User: The target is a YbaB/EbfC family nucleoid-associated protein from Mycolicibacterium: MTGPRSSSWDDDEDQDDWNSPSAQDDSPSGQDDETGEPQEMLFTVTNPRGTVSVTALANGQPVHVELAPEVVDMPESQLSEEISVIAGLATQNARAGQHLLASALLQRLGHDRTSTLGFLERELGLPSPDAVLAHKAHVFATRYANDDWSA

The starting design is a 70-residue minibinder: SIFDILMKRIEEKVKDDSLRKKLISKIEKVRKPQANDEEVLTYVAYILNLKISSGDSVEKQIKFLDFVLQ

Modelled complex:
Amino acid sequence: MTGPRSSSWDDDEDQDDWNSPSAQDDSPSGQDDETGEPQEMLFTVTNPRGTVSVTALANGQPVHVELAPEVVDMPESQLSEEISVIAGLATQNARAGQHLLASALLQRLGHDRTSTLGFLERELGLPSPDAVLAHKAHVFATRYANDDWSA
Amino acid sequence: SIFDILMKRIEEKVKDDSLRKKLISKIEKVRKPQANDEEVLTYVAYILNLKISSGDSVEKQIKFLDFVLQ
């Protein structure tokens, strides 16, 4: 449901043509689903140069790699390493999602927060969201240090 | 349903008969009437499905269920 704004059209409402004005960008948010079952969550990481994006499922499995055209000029080993690094970050984001979900569930059941977080990290091996964010920031800062990102 | 998917994966991936029966027994305790509401049960099943599909050990899944049952 959108108000269009924009774009190239021939203005009229002849039904042979339409002035397809509406491609906007829609916002896919706003979903009140009545199913009650969890939605499948996807976790995408893009490198700072914008050339490699990897998407993982909630179980941590990478399932999609998107490459910008510029990667054709990279040596294959460099591209392979970049994909592996970004995929690992996407997997860690998915594991942090598991941590967050399990933490919310166990606390809703009345379990103490400190005990819950310790259990998730020590017994289930799930990294916390803060640890994953810090690791991603470290990887980006060190791997792309000669970009305009150096502090 | 999400529990049907979970039970199918347990039958396929958990080969040890003793561990499989123990895991199923713990799941049934979580599902007993009045123990948890439907939303909780859905998320417990979802988390277990994620751990089974990622290859996590059955012992970790049992530990999770024991924590839920506390």

Where do they meet?

Expert: All structures and binding effects here are predictions, and none is measured. The site is mostly helical, with a hydrophobic surface formed by target L101, A102, L105, L106, L109, F119 and L124. Around it lie the target's polar N59, R95, Q98, R108, H111 and E123. The binder covers it mainly with helices 3 and 4. Each variant is compared with the reference, the best design so far, initially the starting sequence.

User: What does F to Y at position 67, in binder helix 4, do?

Expert: Predicted affinity is essentially unchanged, so the reference stays. Both rings rest against target L106, H111, T116 and F119, with a backbone hydrogen bond to H111. Tyrosine adds a hydrogen bond to the target's T116 backbone, without evident benefit.

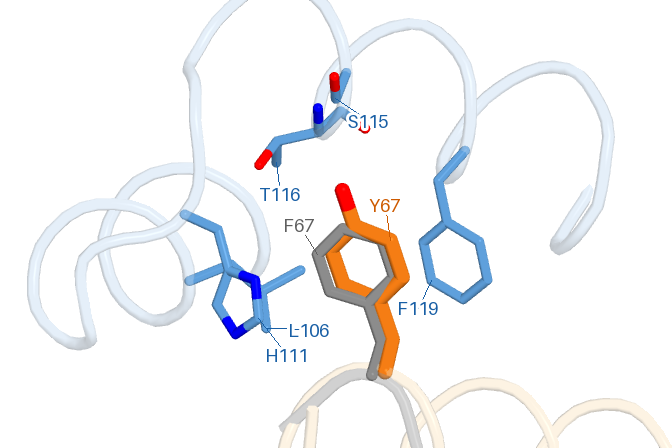
F to Y at position 67 near target L106, H111, T116 and F119, with the old side chain gray, the new one orange and target residues blue. In every panel, a dashed line is a polar contact in that particular model; only those that persist from model to model count as bonds in the text.

User: What about E to A at position 39, Y to W at position 43 and K to V at position 51, all in helix 3?

Expert: This variant is predicted to bind more weakly and is dropped. Alanine gives up the salt bridge and packing with target R108. Tryptophan keeps target L101 and L105 but loses P38, and valine loses lysine's faint contacts. A few gains elsewhere apparently fail to compensate, and no single replacement can be blamed.

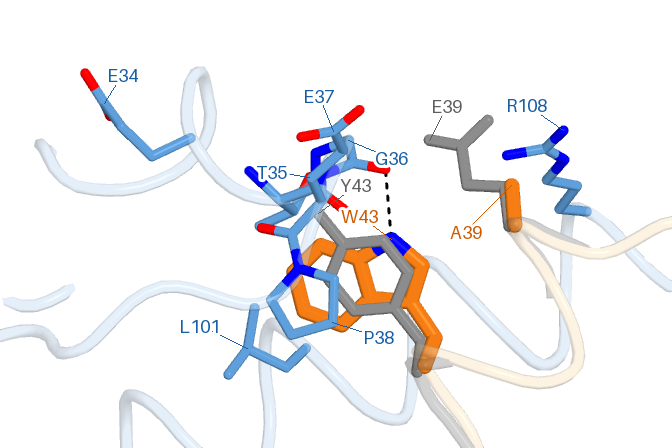
Y to W at position 43 and E to A at position 39, with target P38, L101 and R108.

User: And S to G at position 53, in helix 3?

Expert: Predicted affinity decreases sharply, and the calculation finds no reliable placement for the binder. The serine hydrogen-bonds to target N59, and glycine has no side chain to do so. That bond may help position this design, so serine stays.

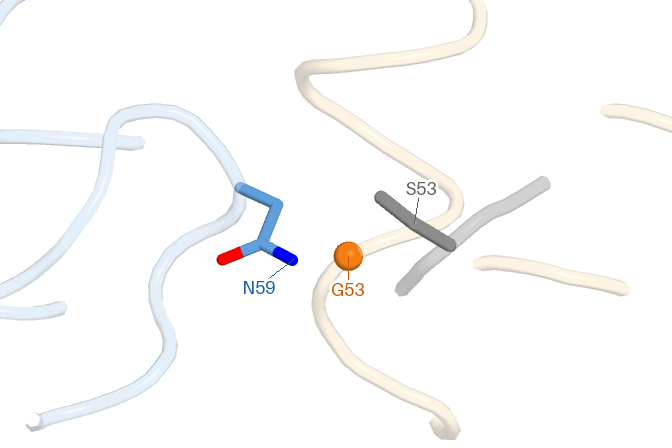
S to G at position 53, overlaid on the reference pose beside target N59.

User: How about S to H at position 53?

Expert: Histidine is strongly disfavored by the calculation and is discarded. Serine's hydrogen bond to target N59 gives way to one involving backbone, and the binder moves. The ring may be too bulky for the original arrangement.

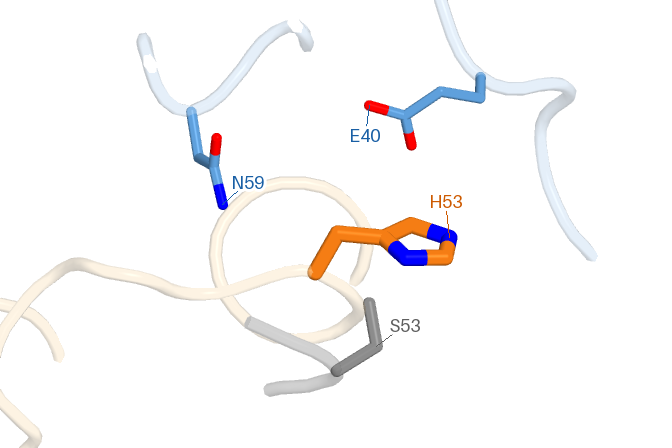
S to H at position 53 near target E40 and N59, with the old binder overlaid on the new pose.

User: What happens with I to M at position 2, K to E at position 32 and F to Y at position 67?

Expert: Together they are predicted to strengthen binding, and this variant becomes the reference. M2, in binder helix 1, grazes target P38, whereas isoleucine had no stable contact. Loop position 32 has none with either residue. Y67 hydrogen-bonds to the target's S115 backbone and loses packing with T116. Tyrosine alone made no difference, so the other replacements or the combination probably matter, but the contacts do not show how.

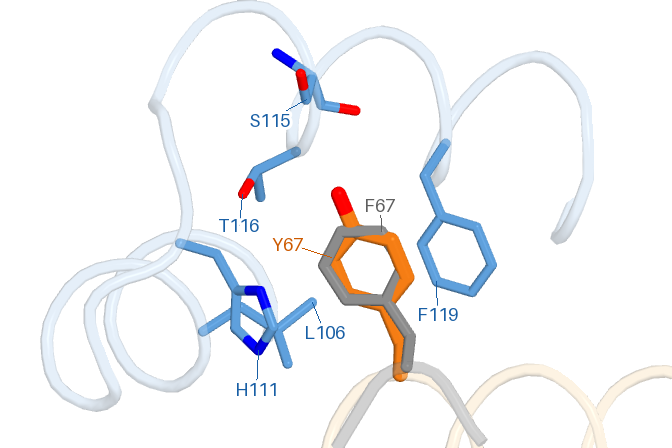
F to Y at position 67 among target L106, H111, S115, T116 and F119.

User: What does Q to Y at position 34, in a binder loop, do?

Expert: It scores level with the reference and is not kept. Tyrosine reaches target L109, where glutamine had no lasting contact. However, binder E39 stops packing on target R108, and binder Q70 leaves target H111, so gains and losses may cancel.

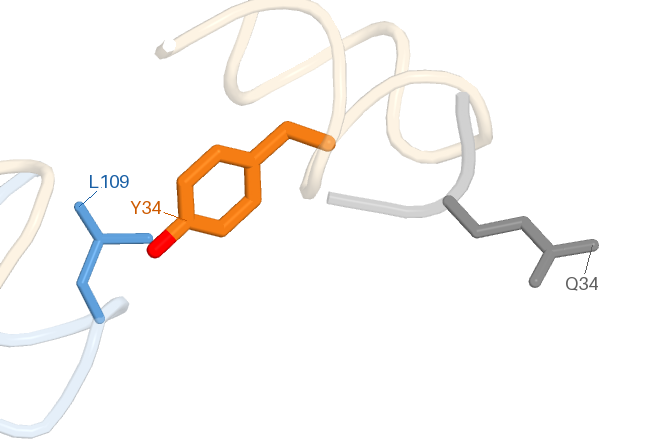
Q to Y at position 34 beside target L109, with the old binder overlaid on the new pose.

User: And D to I at position 56, also in a loop?

Expert: This is predicted to weaken binding greatly, leaving no trustworthy pose, so aspartate stays. It only brushes target R95, which hardly explains so large an effect. Its negative charge may suit the nearby arginine, or it may help shape the loop between binder helices 3 and 4.

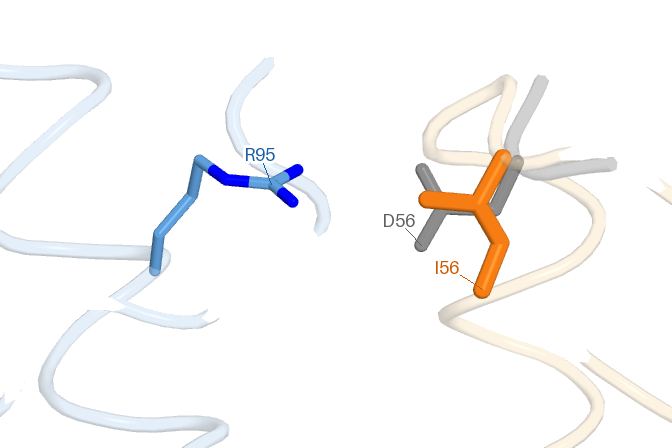
D to I at position 56, overlaid on the reference pose near target R95.

User: What about L to Q at position 50, K to N at position 51 and Q to K at position 70?

Expert: The variant scores below the reference and is set aside. Leucine's packing against target A58, N59 and Q98 becomes a backbone hydrogen bond with N59. Binder N51 bonds to target Q98, and position 70 still touches target H111. The pose changes, and binder S53 loses its bond to target N59. Losing the leucine is a plausible cause, though it is not isolated.

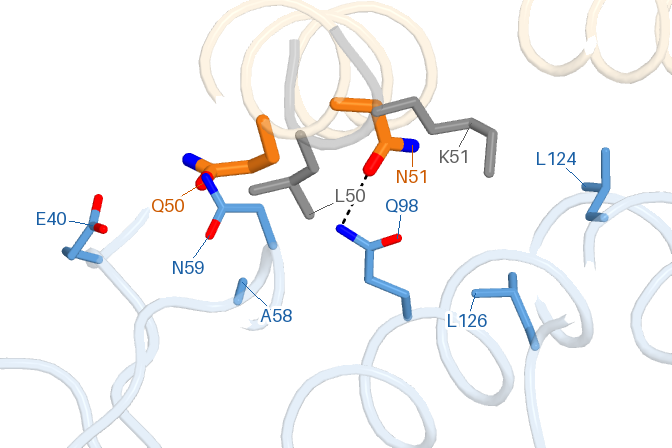
L to Q at position 50 and K to N at position 51, with target A58, N59, Q98 and L124.

User: How does D to W at position 56 fare?

Expert: It is predicted to bind far more weakly and is not carried forward. In place of a slight touch on target R95, tryptophan hydrogen-bonds to Q98 and packs against Q98, L124 and L126. But the binder shifts, and its D37 and E39 lose their salt bridges to target R108. As with isoleucine, a hydrophobic side chain seems a poor substitute for this small acid.

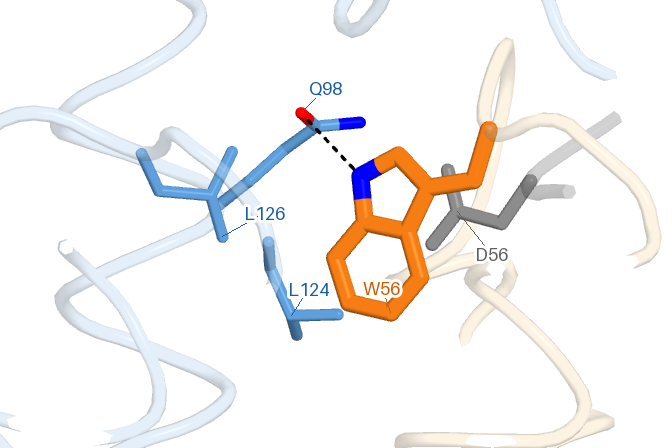
D to W at position 56 near target Q98, L124 and L126, with the old binder overlaid on the new pose.

User: And K to M at position 51?

Expert: Predicted affinity increases, making this the new reference. Lysine only skims target L124 and L126, while methionine packs against L124. A long, uncharged side chain probably suits that leucine better. Binder S54 also trades packing on target N59 for hydrogen bonds to the N59 backbone, R95 and Q98, which may contribute.

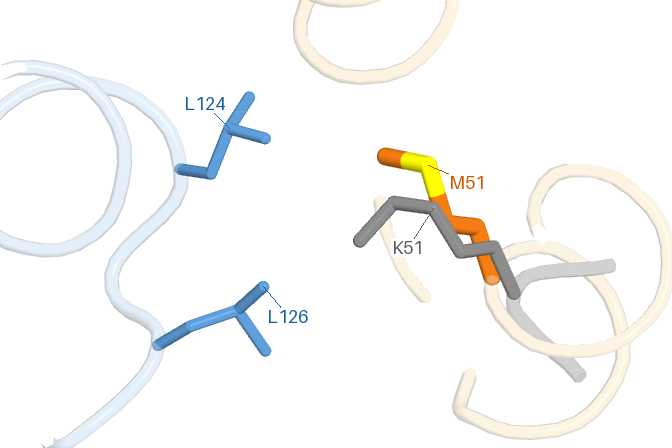
K to M at position 51 beside target L124 and L126.

User: What does Y to A at position 43 do?

Expert: Predicted binding holds steady, and the reference is retained. Alanine loses target L101 but still touches L105. The ring seems dispensable, perhaps because binder Y46 and I47 also cover target L101.

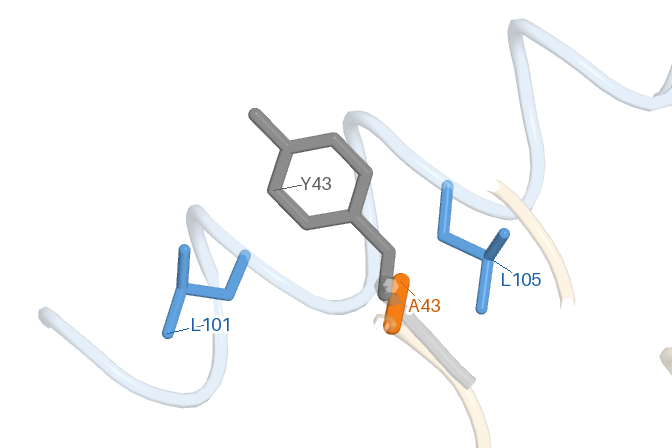
Y to A at position 43 with target L101 and L105.

User: What about S to G at position 53 in this reference?

Expert: Here the calculation is indifferent, and serine stays. It now only packs against target N59, while glycine makes a backbone hydrogen bond with target Q61. The same replacement was very costly in the starting design. Binder S54's new hydrogen bonds may have taken over the anchoring role.

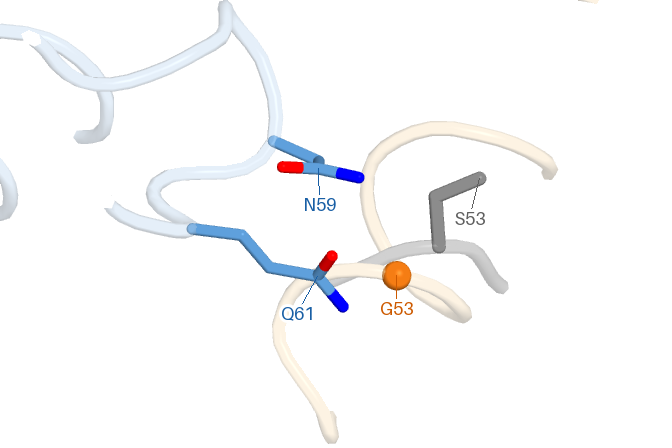
S to G at position 53 near target N59 and Q61.

User: How about M to R at position 2, E to F at position 39 and Y to F at position 67?

Expert: The variant scores about the same, so none is adopted. Arginine turns packing on target E37 into a salt bridge and also touches P38. Binder F39 packs on target R108 without the salt bridge, and F67 keeps its packing but loses the bond to target S115. These effects could be small or could offset each other.

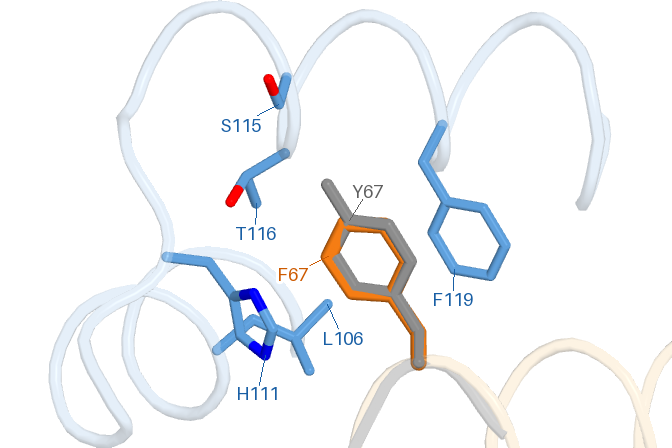
Y to F at position 67 among target L106, H111, S115, T116 and F119.

User: And Y to Q at position 46, I to L at position 47 and S to F at position 54?

Expert: Predicted affinity decreases steeply, and the variant is dropped. Binder positions 46 and 47 both lose target L101. Phenylalanine lies against target Q98 but cannot reproduce serine's hydrogen bonds to N59, R95 and Q98, and the binder shifts. Either the lost packing or the lost polar bonds could be responsible.

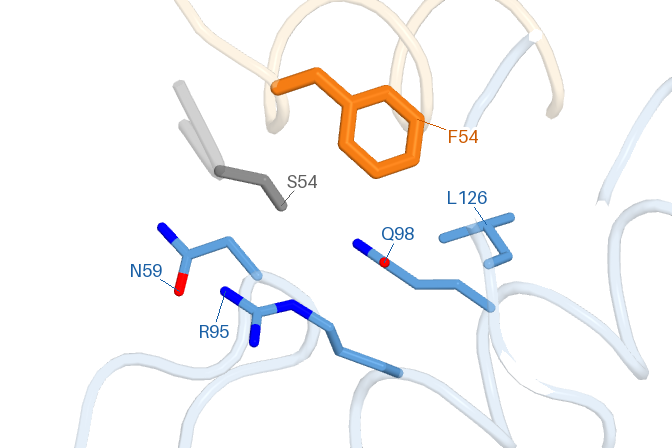
S to F at position 54 with target N59, R95 and Q98.

User: Does Q to Y at position 34 behave differently in this reference?

Expert: Predicted affinity again stays level, and glutamine remains. Tyrosine gains target L109 while binder E39 loses its packing on target R108, much as before.

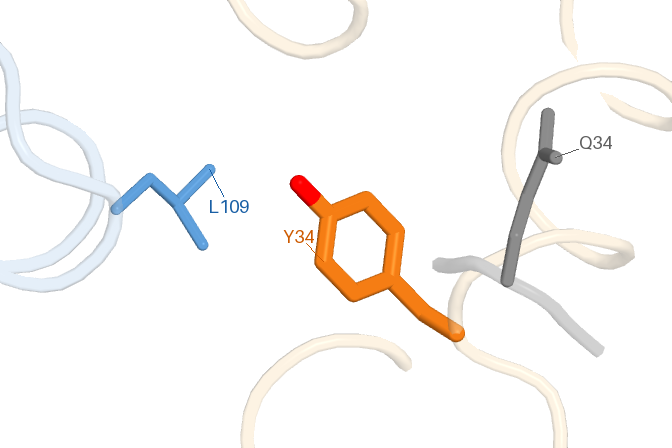
Q to Y at position 34 near target L109, with the old binder overlaid on the new pose.

User: What about E to D at position 39?

Expert: The calculation neither favors nor disfavors it, so the reference stands. The shorter acid scarcely reaches target R108, giving up both packing and salt bridge. That pairing therefore appears optional here.

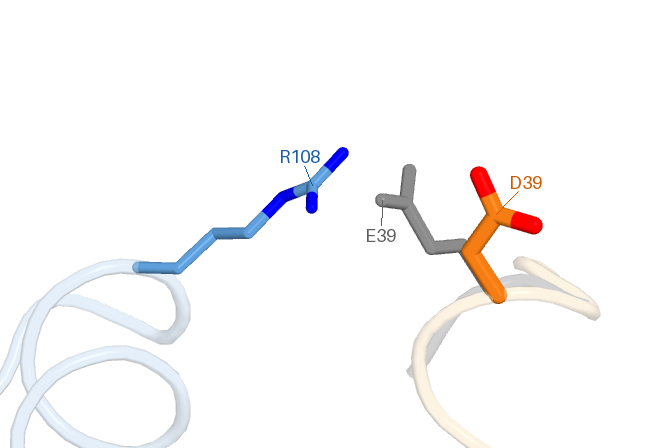
E to D at position 39 beside target R108.

User: And D to N at position 37, K to R at position 63 and Y to P at position 67?

Expert: This variant scores on a par with the reference and is not kept. Asparagine loses the salt bridge to target R108. Arginine keeps the one to target E123 and bonds to its backbone, but leaves F119. Proline loses target S115 and T116 while retaining L106, H111 and F119. So near the chain's end, its tendency to break helices may matter little.

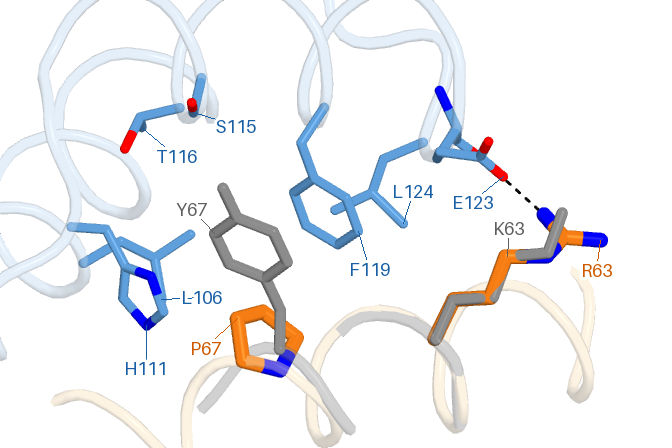
Y to P at position 67 and K to R at position 63, with target L106, H111, F119 and E123.

User: Which design comes out best overall?

Expert: It carries I to M at position 2, K to E at position 32, K to M at position 51 and F to Y at position 67. It is predicted to bind far more tightly than the start, with a confidently modelled interface.

Its sequence is: SMFDILMKRIEEKVKDDSLRKKLISKIEKVREPQANDEEVLTYVAYILNLMISSGDSVEKQIKFLDYVLQ

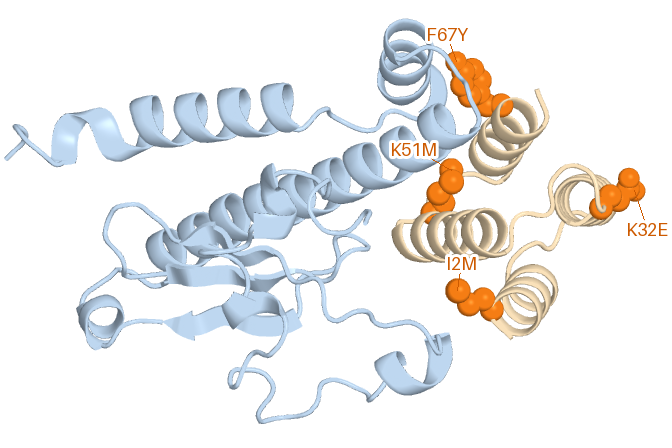
The final complex, with the target pale blue, the binder pale orange and side chains that differ from the start as orange spheres.

User: What does this target want from a binder?

Expert: The predictions favor hydrophobic side chains over the target's leucines, supplied by binder V40, Y46, I47, F64 and V68, with L50 against target A58, N59 and Q98. These are not tested singly. The clearest individual gain is methionine at binder position 51, against target L124. Position 67 covers target L106, H111 and F119 and accepts either phenylalanine or tyrosine.

Near target N59, R95 and Q98, the predictions favor small polar residues: binder S53, S54 and D56, the last forming a salt bridge with R95 in the final model. Binder D37 and E39 pair with target R108, and binder K63 with target E123, although either acid can be replaced in some variants with little predicted cost. Positions 34 and 43 also look tolerant.

The calculation argues against hydrophobic residues at binder position 56, against histidine at 53, and against glycine there in the starting design. Combinations that remove L50, or Y46, I47 and S54 together, are also disfavored, as are the new contacts that come with a displaced binder.